Nanobody design against a DUF861 domain-containing protein

The target was a DUF861 domain-containing protein from Alphaproteobacteria. The site took in its N-terminal loop, an adjoining strand, and a second strand-and-loop region farther along the chain.

Target sequence: MTSRTILHQTDITNAPLIPAGQRKGRGAGDPQLRVMPIDTGSSGRIGLWECAPGGWPVIDRIDTEVCYTLSGRATLTDQDSGWAVEVAQGDLVILSVGWTCRWDVISPVTNIYVIF

Starting nanobody (VHH): QVQLVESVGGLVQPGDSLRLSCAASGPGFIILVQAWFRQVPGKEREFVSHITRHGNTNYADSVEGRFTISRDSAKRTVYLQMNTLAPEDTAAYYCAAIFLRKGRYVLTLSGFSWGQGTLVTVSS

Predicted structure:
Amino acid sequence: MTSRTILHQTDITNAPLIPAGQRKGRGAGDPQLRVMPIDTGSSGRIGLWECAPGGWPVIDRIDTEVCYTLSGRATLTDQDSGWAVEVAQGDLVILSVGWTCRWDVISPVTNIYVIF
Amino acid sequence: QVQLVESVGGLVQPGDSLRLSCAASGPGFIILVQAWFRQVPGKEREFVSHITRHGNTNYADSVEGRFTISRDSAKRTVYLQMNTLAPEDTAAYYCAAIFLRKGRYVLTLSGFSWGQGTLVTVSS
């Protein structure tokens, strides 16, 4: 059984994204989410997500998420300290277990995600 | 080549229920996402519901609470249970899927694959 999966650049650029509801922004636009999950094994979740401008909170993460930004721009704000960082094309961010933060998407963002 | 075949739709009255099914067949593939779309003549095809290989579901606002998507992975079949049907649900219903195709050494991503569509008519 073949277990290796390859997405070439054109597969990623033309990825079929499917509607996955709105992020619950609580007045911050309730941005639309689209996804394309690609993982086939049991060792984690891998795929792409795209999100329209808007924001939402992340509360006490139960998992680790790695996001690599393919396009767009967003700000991540740590709830406790107010520390903030901007992420854009080519940036990789790790959202650690237990982190409480806020996403604010400035222009439509597309990320490769790995969740474990 | 993967084929998607929908069940026969039907003519029903408002308030009725109808269940659609869509079976996937063909050589070596892994289903990533199965979905239902619908189209009223003269309009663009619109999203109804999807289910991922992990069992996560999503619904368009217009059908949430009335429609339920489910699947039988062993039969490679997705279902759409449509309850409390109304005239605005009249449309051609299309099943769709996104696959990884199995090669000898690698899995490769498909685009959307579509069924031929099946008509559901809710009469007044």

Structures and binding effects were all computed rather than measured, and could be mistaken. Numbering was sequential along each chain, with no antibody scheme. Every replacement was in the binder, and each mutant was made from and compared with the current lead, initially the starting nanobody.

Mutant 1. Modeling suggested that, with Y to F at position 105 and F to M at 112, both in CDR3, the binder roughly retained its affinity. F105 lost the backbone hydrogen bond to target R4, and M112 touched target P16 but no longer I18. Binder I98 picked up target I18 and M36, which may have compensated. Neither replacement was kept.

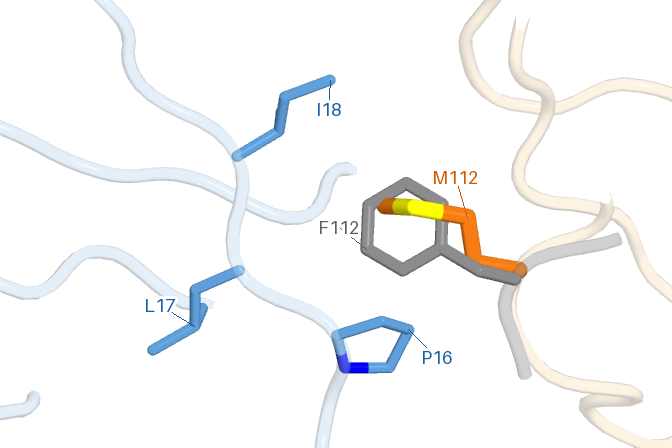
F to M at position 112 with target P16, L17 and I18, showing the old side chain in gray, the new one in orange and the target in blue. Each close-up shows one of several predicted models, with close polar atoms joined by dashes; only those that persist from model to model count as bonds in the text.

Mutant 2. N to Y at position 58 (CDR2) with G to R at 103 (CDR3) made for a binder predicted to be about unchanged. Y58 still lay against target A20 but lacked the asparagine's hydrogen bonds to the A20 and G21 backbone. R103 found no lasting partner. The current lead stayed.

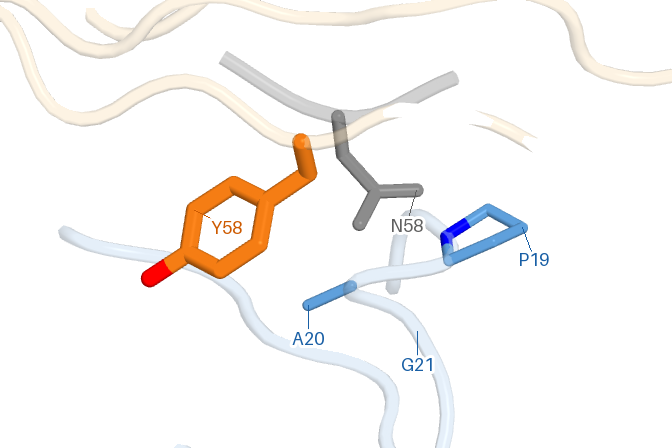
N to Y at position 58, with target P19, A20 and G21.

Mutant 3. I to V at position 98 with V to H at 106, both in CDR3, stabilized the modeled complex. V98 kept target P16 and added M36, which binder L32 and V33 now also reached. H106 kept target I6 and added R4. The smaller valine may have let the hydrophobic surfaces settle together, though either replacement could have supplied the gain. This became the current lead.

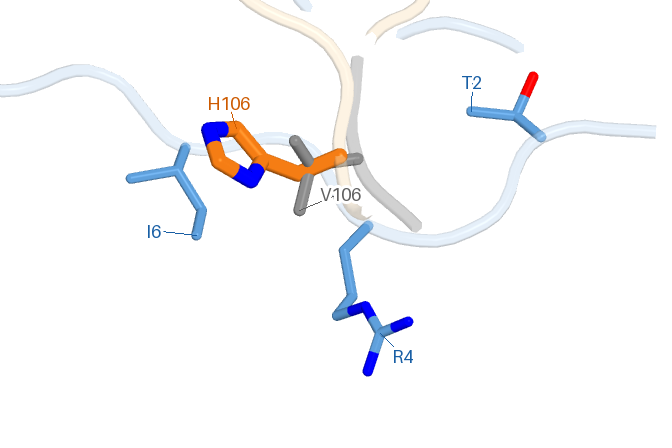
V to H at position 106, with target T2, R4 and I6.

Mutant 4. With L to I at position 107 in CDR3, predicted binding went down sharply. The backbone hydrogen bonds to target R4 and I6 survived, but the side chain shifted from target T2 and T5 to S3 and R4. Binder H106 also lost target R4, and binder L109 lost L7. Branching nearer the backbone probably disturbed the fit along the target's N-terminus.

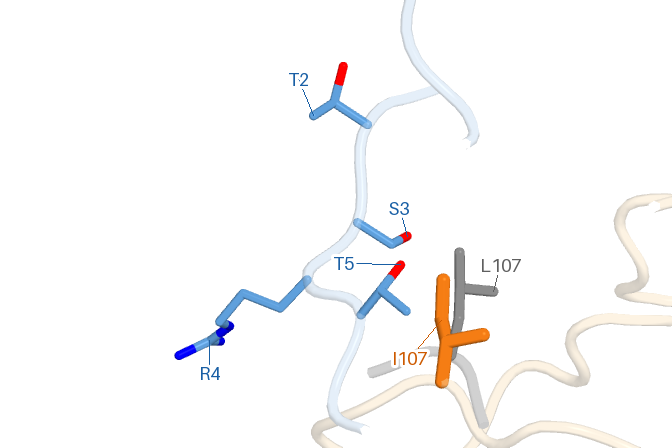
L to I at position 107, with target T2, S3, R4 and T5.

Mutant 5. Upon N to I at position 56 (CDR2) and L to P at 109 (CDR3), the binder lost much of its predicted affinity. I56 reached target R45, where asparagine had made no stable contact. P109, however, gave up leucine's hold on target L7, A15 and P16. Vacating that hydrophobic patch, and constraining the loop with proline, was the likelier cause.

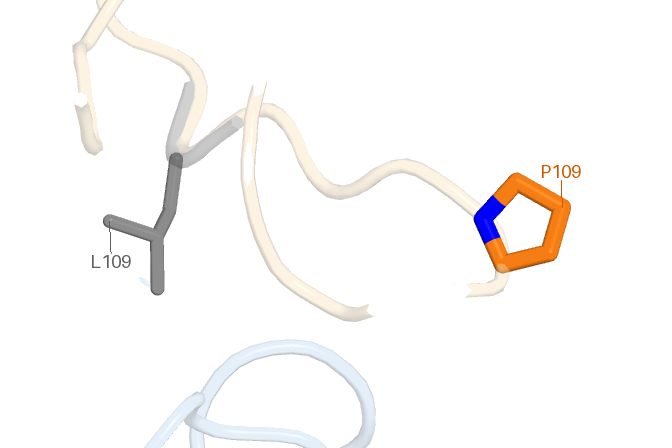
L to P at position 109, with the current lead laid onto the mutant's pose.

Mutant 6. N to D at position 58 made for a worse binder in the prediction. D58 kept target A20 and even added a hydrogen bond to the G21 backbone, so the contacts did not explain the drop. Partly burying a charge beside these uncharged residues may have been costly.

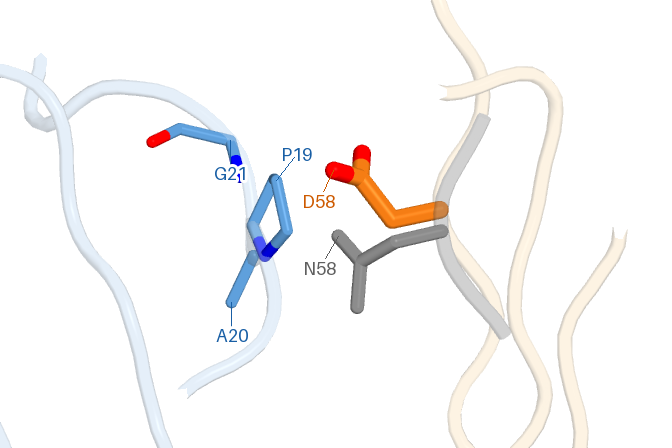
N to D at position 58, with target P19, A20 and G21.

Mutant 7. N to E at position 56 with N to L at 58 destabilized the computed complex. E56 formed a salt bridge with target R45, and L58 spread from target A20 onto P19 and G21. Meanwhile binder F47, H50 and L32 lost target I18, A20 and M36, respectively. The new contacts seemed to come at the expense of more useful packing.

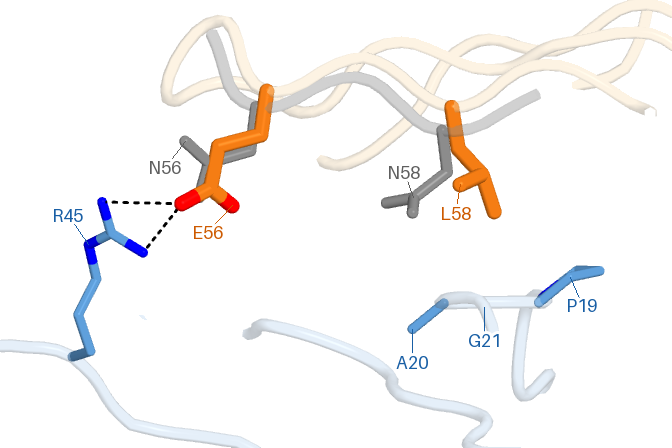
N to L at position 58 and N to E at 56, with target P19, A20, G21 and R45.

Mutant 8. With I to S at position 30 (CDR1) and N to Q at 56, expected binding went down. The small, polar S30 lost isoleucine's contacts with target T2 and T40, and binder L100 left target T5. New hydrogen bonds, from Q56 to target R45 and from binder T108 to target I6 and D11, apparently did not make up the difference.

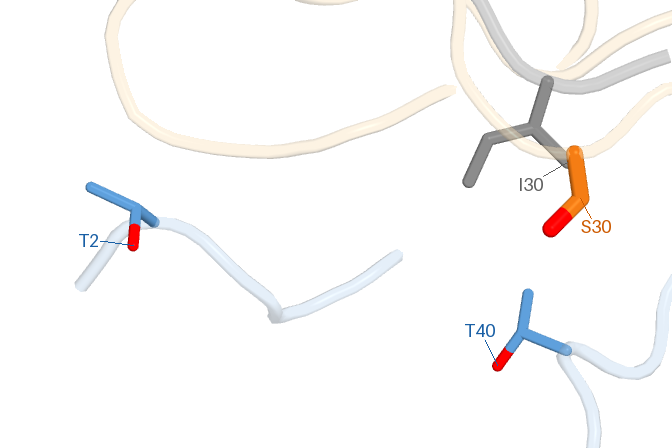
I to S at position 30, with target T2 and T40.

Mutant 9. Modeling suggested that, upon L to P at position 100 and L to F at 109, both in CDR3, the binder lost a great deal of affinity. P100 no longer touched target T5. F109 kept target A15 and P16 but traded L7 for M36 and I38, while binder L32 lost I38. Binder R53 gained a salt bridge to target D39. The ring may have crowded the patch, or proline may have distorted the loop.

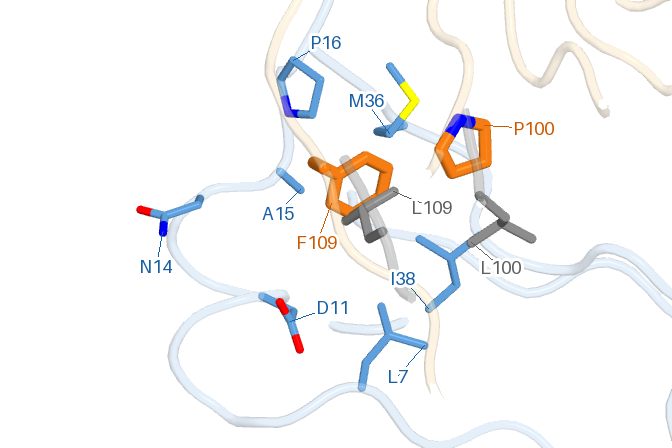
L to F at position 109 and L to P at 100, with target residues including L7, A15, P16, M36 and I38.

Mutant 10. L to I at position 32 (CDR1) with N to F at 58 gave a predicted worse binder. I32 touched target P37 in place of M36 and I38, while F58 simply kept target A20. Since the similar Y58 had appeared tolerable, the altered shape at 32 was the stronger suspect.

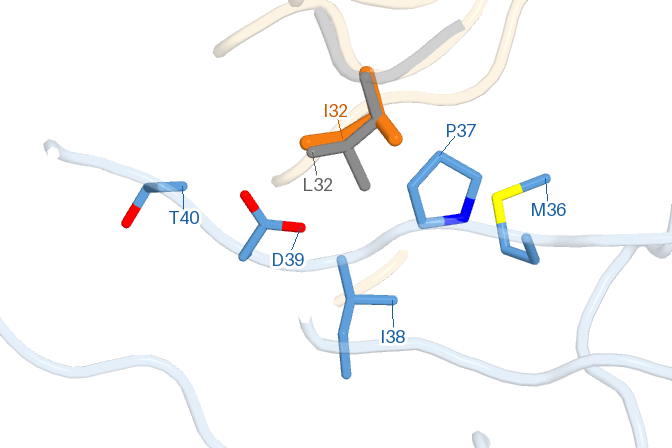
L to I at position 32, with target M36, P37 and I38.

Mutant 11. V to L at position 98 was predicted to destabilize the complex. Leucine met target P16 and M36 just as valine had, but binder L32 and V33 lost M36, and binder L109 traded target A15 for D11. The longer side chain probably held its neighbors off the surface.

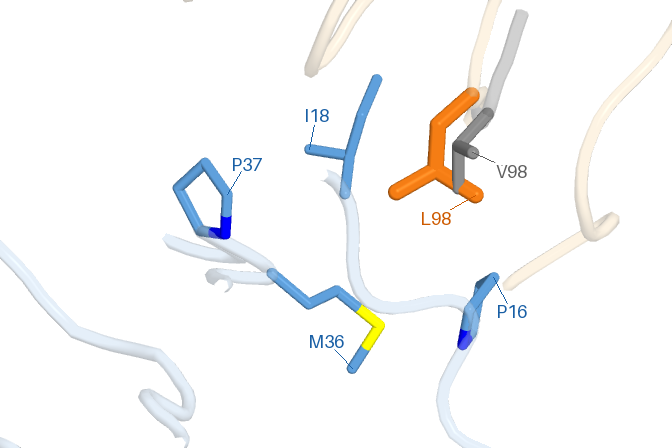
V to L at position 98, with target P16, I18, M36 and P37.

Mutant 12. With I to Y at position 30 and H to D at 54 (CDR2), modeled binding fell. Y30 lost target T2 but stayed on T40 and hydrogen-bonded to its backbone. D54 lost histidine's hydrogen bond to target D39 and only grazed R45. A carboxylate near the acidic D39 was plausibly a poor match.

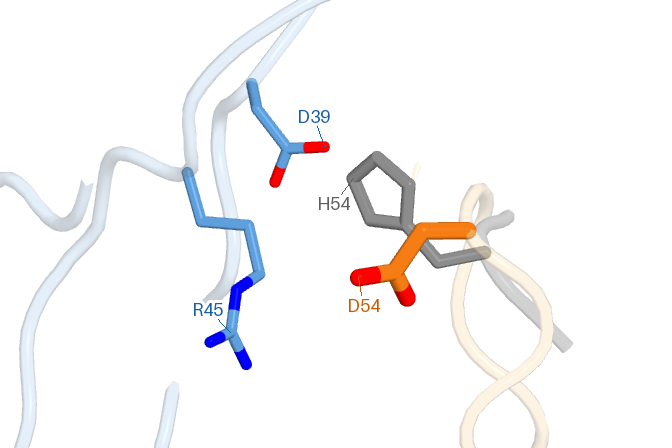
H to D at position 54, with target D39 and R45.

Mutant 13. Upon N to R at position 58 and V to F at 98, the binder's predicted affinity dropped steeply. The mutant could not be placed reliably on the target, so its contacts were unknown. A ring against target P16 and M36, where even leucine had fared poorly, may have been too bulky, though arginine could also have contributed.

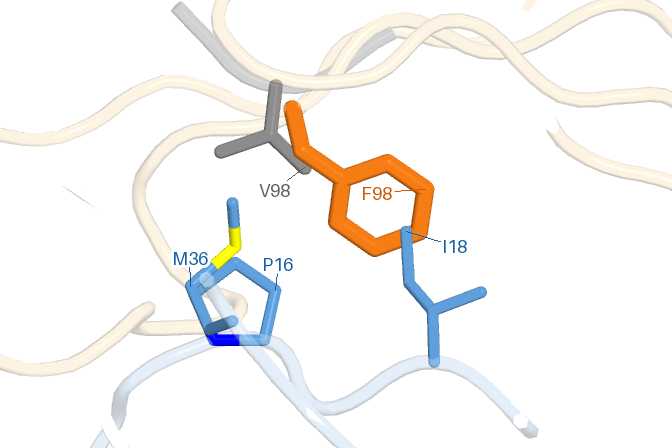
V to F at position 98, laid onto the current lead's pose, with target P16, I18 and M36.

Mutant 14. N to Y at position 58 with Y to G at 105 made for an essentially unchanged binder in the model. Y58 rested on target A20 as asparagine had. G105 kept the hydrogen bond to target R4, which used the binder's backbone and so needed no side chain. Neither replacement was carried forward from this mutant.

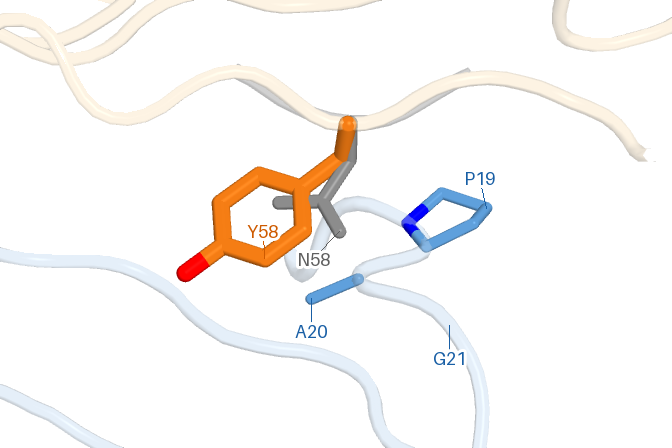
N to Y at position 58, with target P19, A20 and G21.

Mutant 15. Y to N at position 105 destabilized the predicted complex. N105 lost the backbone hydrogen bond and only brushed target R4. Mutants 1 and 2 had lost that bond without an evident penalty, however, so the contacts did not fully explain this result.

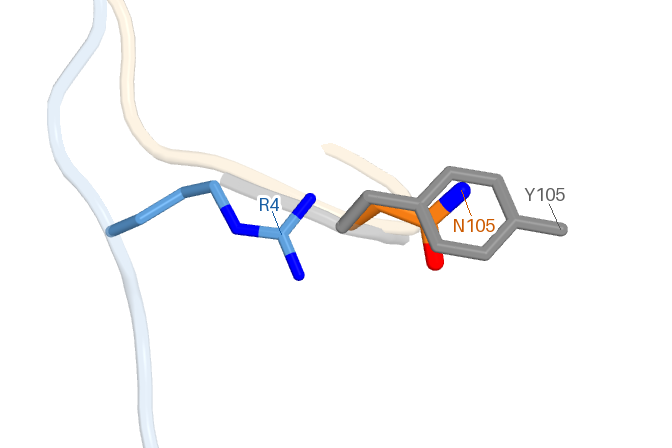
Y to N at position 105, with target R4.

Mutant 16. With V to N at position 98 and L to P at 107, computed binding went far down. No dependable pose emerged. Both replacements were chemically suspect: asparagine would put a polar amide against target P16 and M36, and proline lacks the backbone NH needed for L107's full pairing with target R4 and I6.

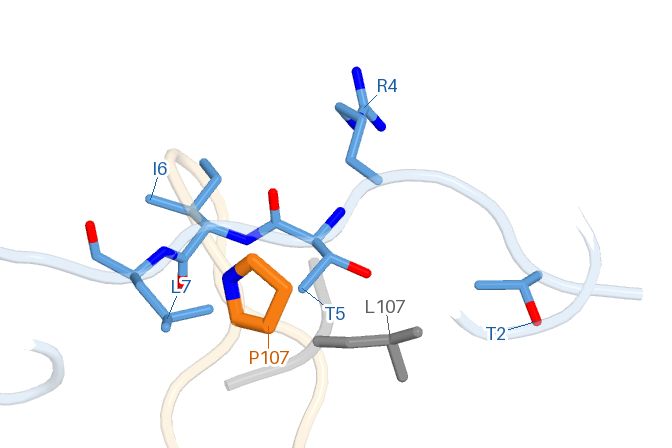
L to P at position 107, laid onto the current lead's pose, with target T2, R4, T5, I6 and L7.

Mutant 17. Modeling suggested that, upon R to Y at position 53 in CDR2, the binder gained affinity. Tyrosine stayed against target T40 but gave up arginine's hydrogen bond to its backbone. Neighboring H54 added contact with target T40 and a hydrogen bond to the D39 backbone, although binder L32 lost target M36. The ring may have seated CDR2 more closely on this loop. This became the current lead.

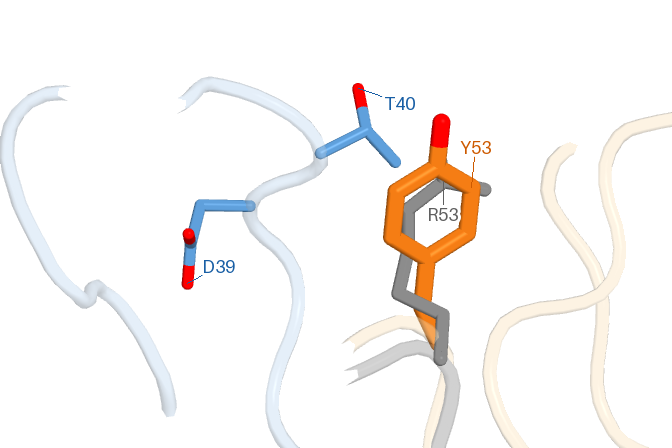
R to Y at position 53, with target D39 and T40.

Mutant 18. H to G at position 54 with H to V at 106 made for a worse binder by prediction. Glycine gave up the hydrogen bonds to target D39 and the packing on T40 and R45. V106 kept target I6 but lost R4. The more extensive loss was at 54, although the two effects were not separated.

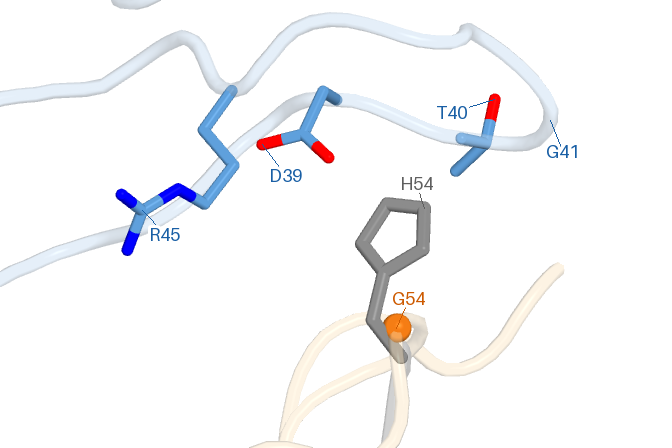
H to G at position 54, with target D39, T40, G41 and R45.

Mutant 19. K to E at position 102 with Y to G at 105, both in CDR3, was predicted to stabilize the complex. Lysine had only skimmed target T2, whereas E102 hydrogen-bonded to its backbone and lay against target M1, which binder L107 also reached. G105 restored the backbone hydrogen bond to target R4, absent in the current lead. An acid may have suited the positively charged N-terminal region, and glycine may have eased the turn, but neither was tested alone. Both were kept.

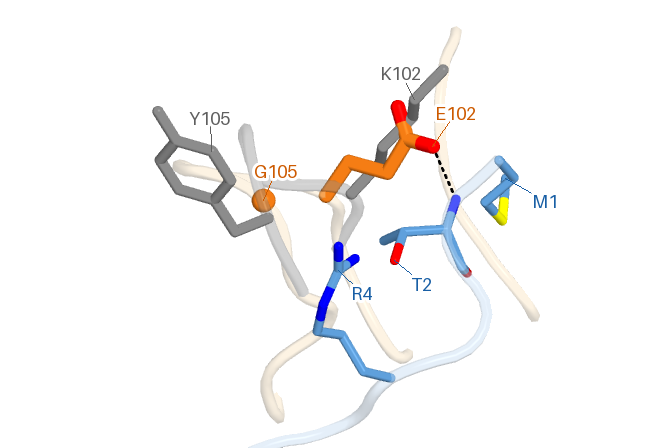
K to E at position 102 and Y to G at 105, with target M1, T2 and R4.

Mutant 19 was the best design overall, with a confidently modeled interface and far better predicted binding than the start. Its replacements were R to Y at position 53, I to V at 98, K to E at 102, Y to G at 105 and V to H at 106.

Final sequence: QVQLVESVGGLVQPGDSLRLSCAASGPGFIILVQAWFRQVPGKEREFVSHITYHGNTNYADSVEGRFTISRDSAKRTVYLQMNTLAPEDTAAYYCAAVFLREGRGHLTLSGFSWGQGTLVTVSS

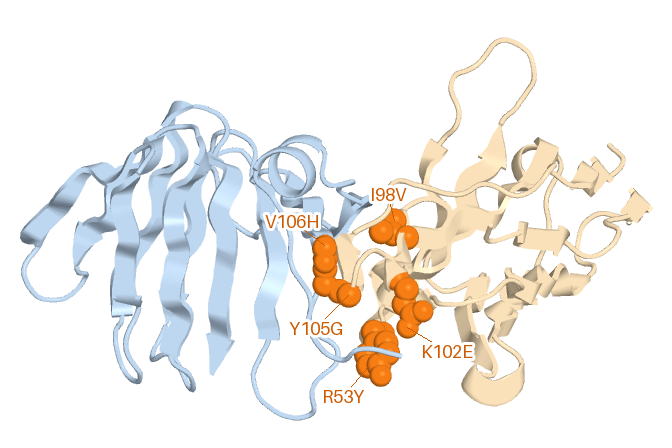
The final complex, with the target in pale blue, the binder in pale orange and the side chains that differ from the start as orange spheres.

The predictions favored a CDR3 that ran along the target's N-terminus, with leucine at 107 pairing its backbone with target R4 and I6. The preferred companions were an acid at 102 with glycine at 105, and histidine at 106, each gained through a double replacement. On the hydrophobic surface formed by target L7, P16, I18, M36 and I38, the models favored a compact valine at 98 and leucines at 32 and 109, supported by binder V33, F47, H50 and F112. Around target D39 and T40, they favored an aromatic ring at 53 and a hydrogen-bonding histidine at 54.

The predictions argued against isoleucine at 107, leucine or greater bulk at 98, aspartate at 58 and asparagine at 105. Prolines in CDR3, phenylalanine at 109 and replacements of I30, L32 or H54 also fared poorly, though only in pairs. Reaching for target R45 from position 56 never came with a predicted gain. Overall, the models rewarded a close fit more consistently than an extra hydrogen bond or salt bridge.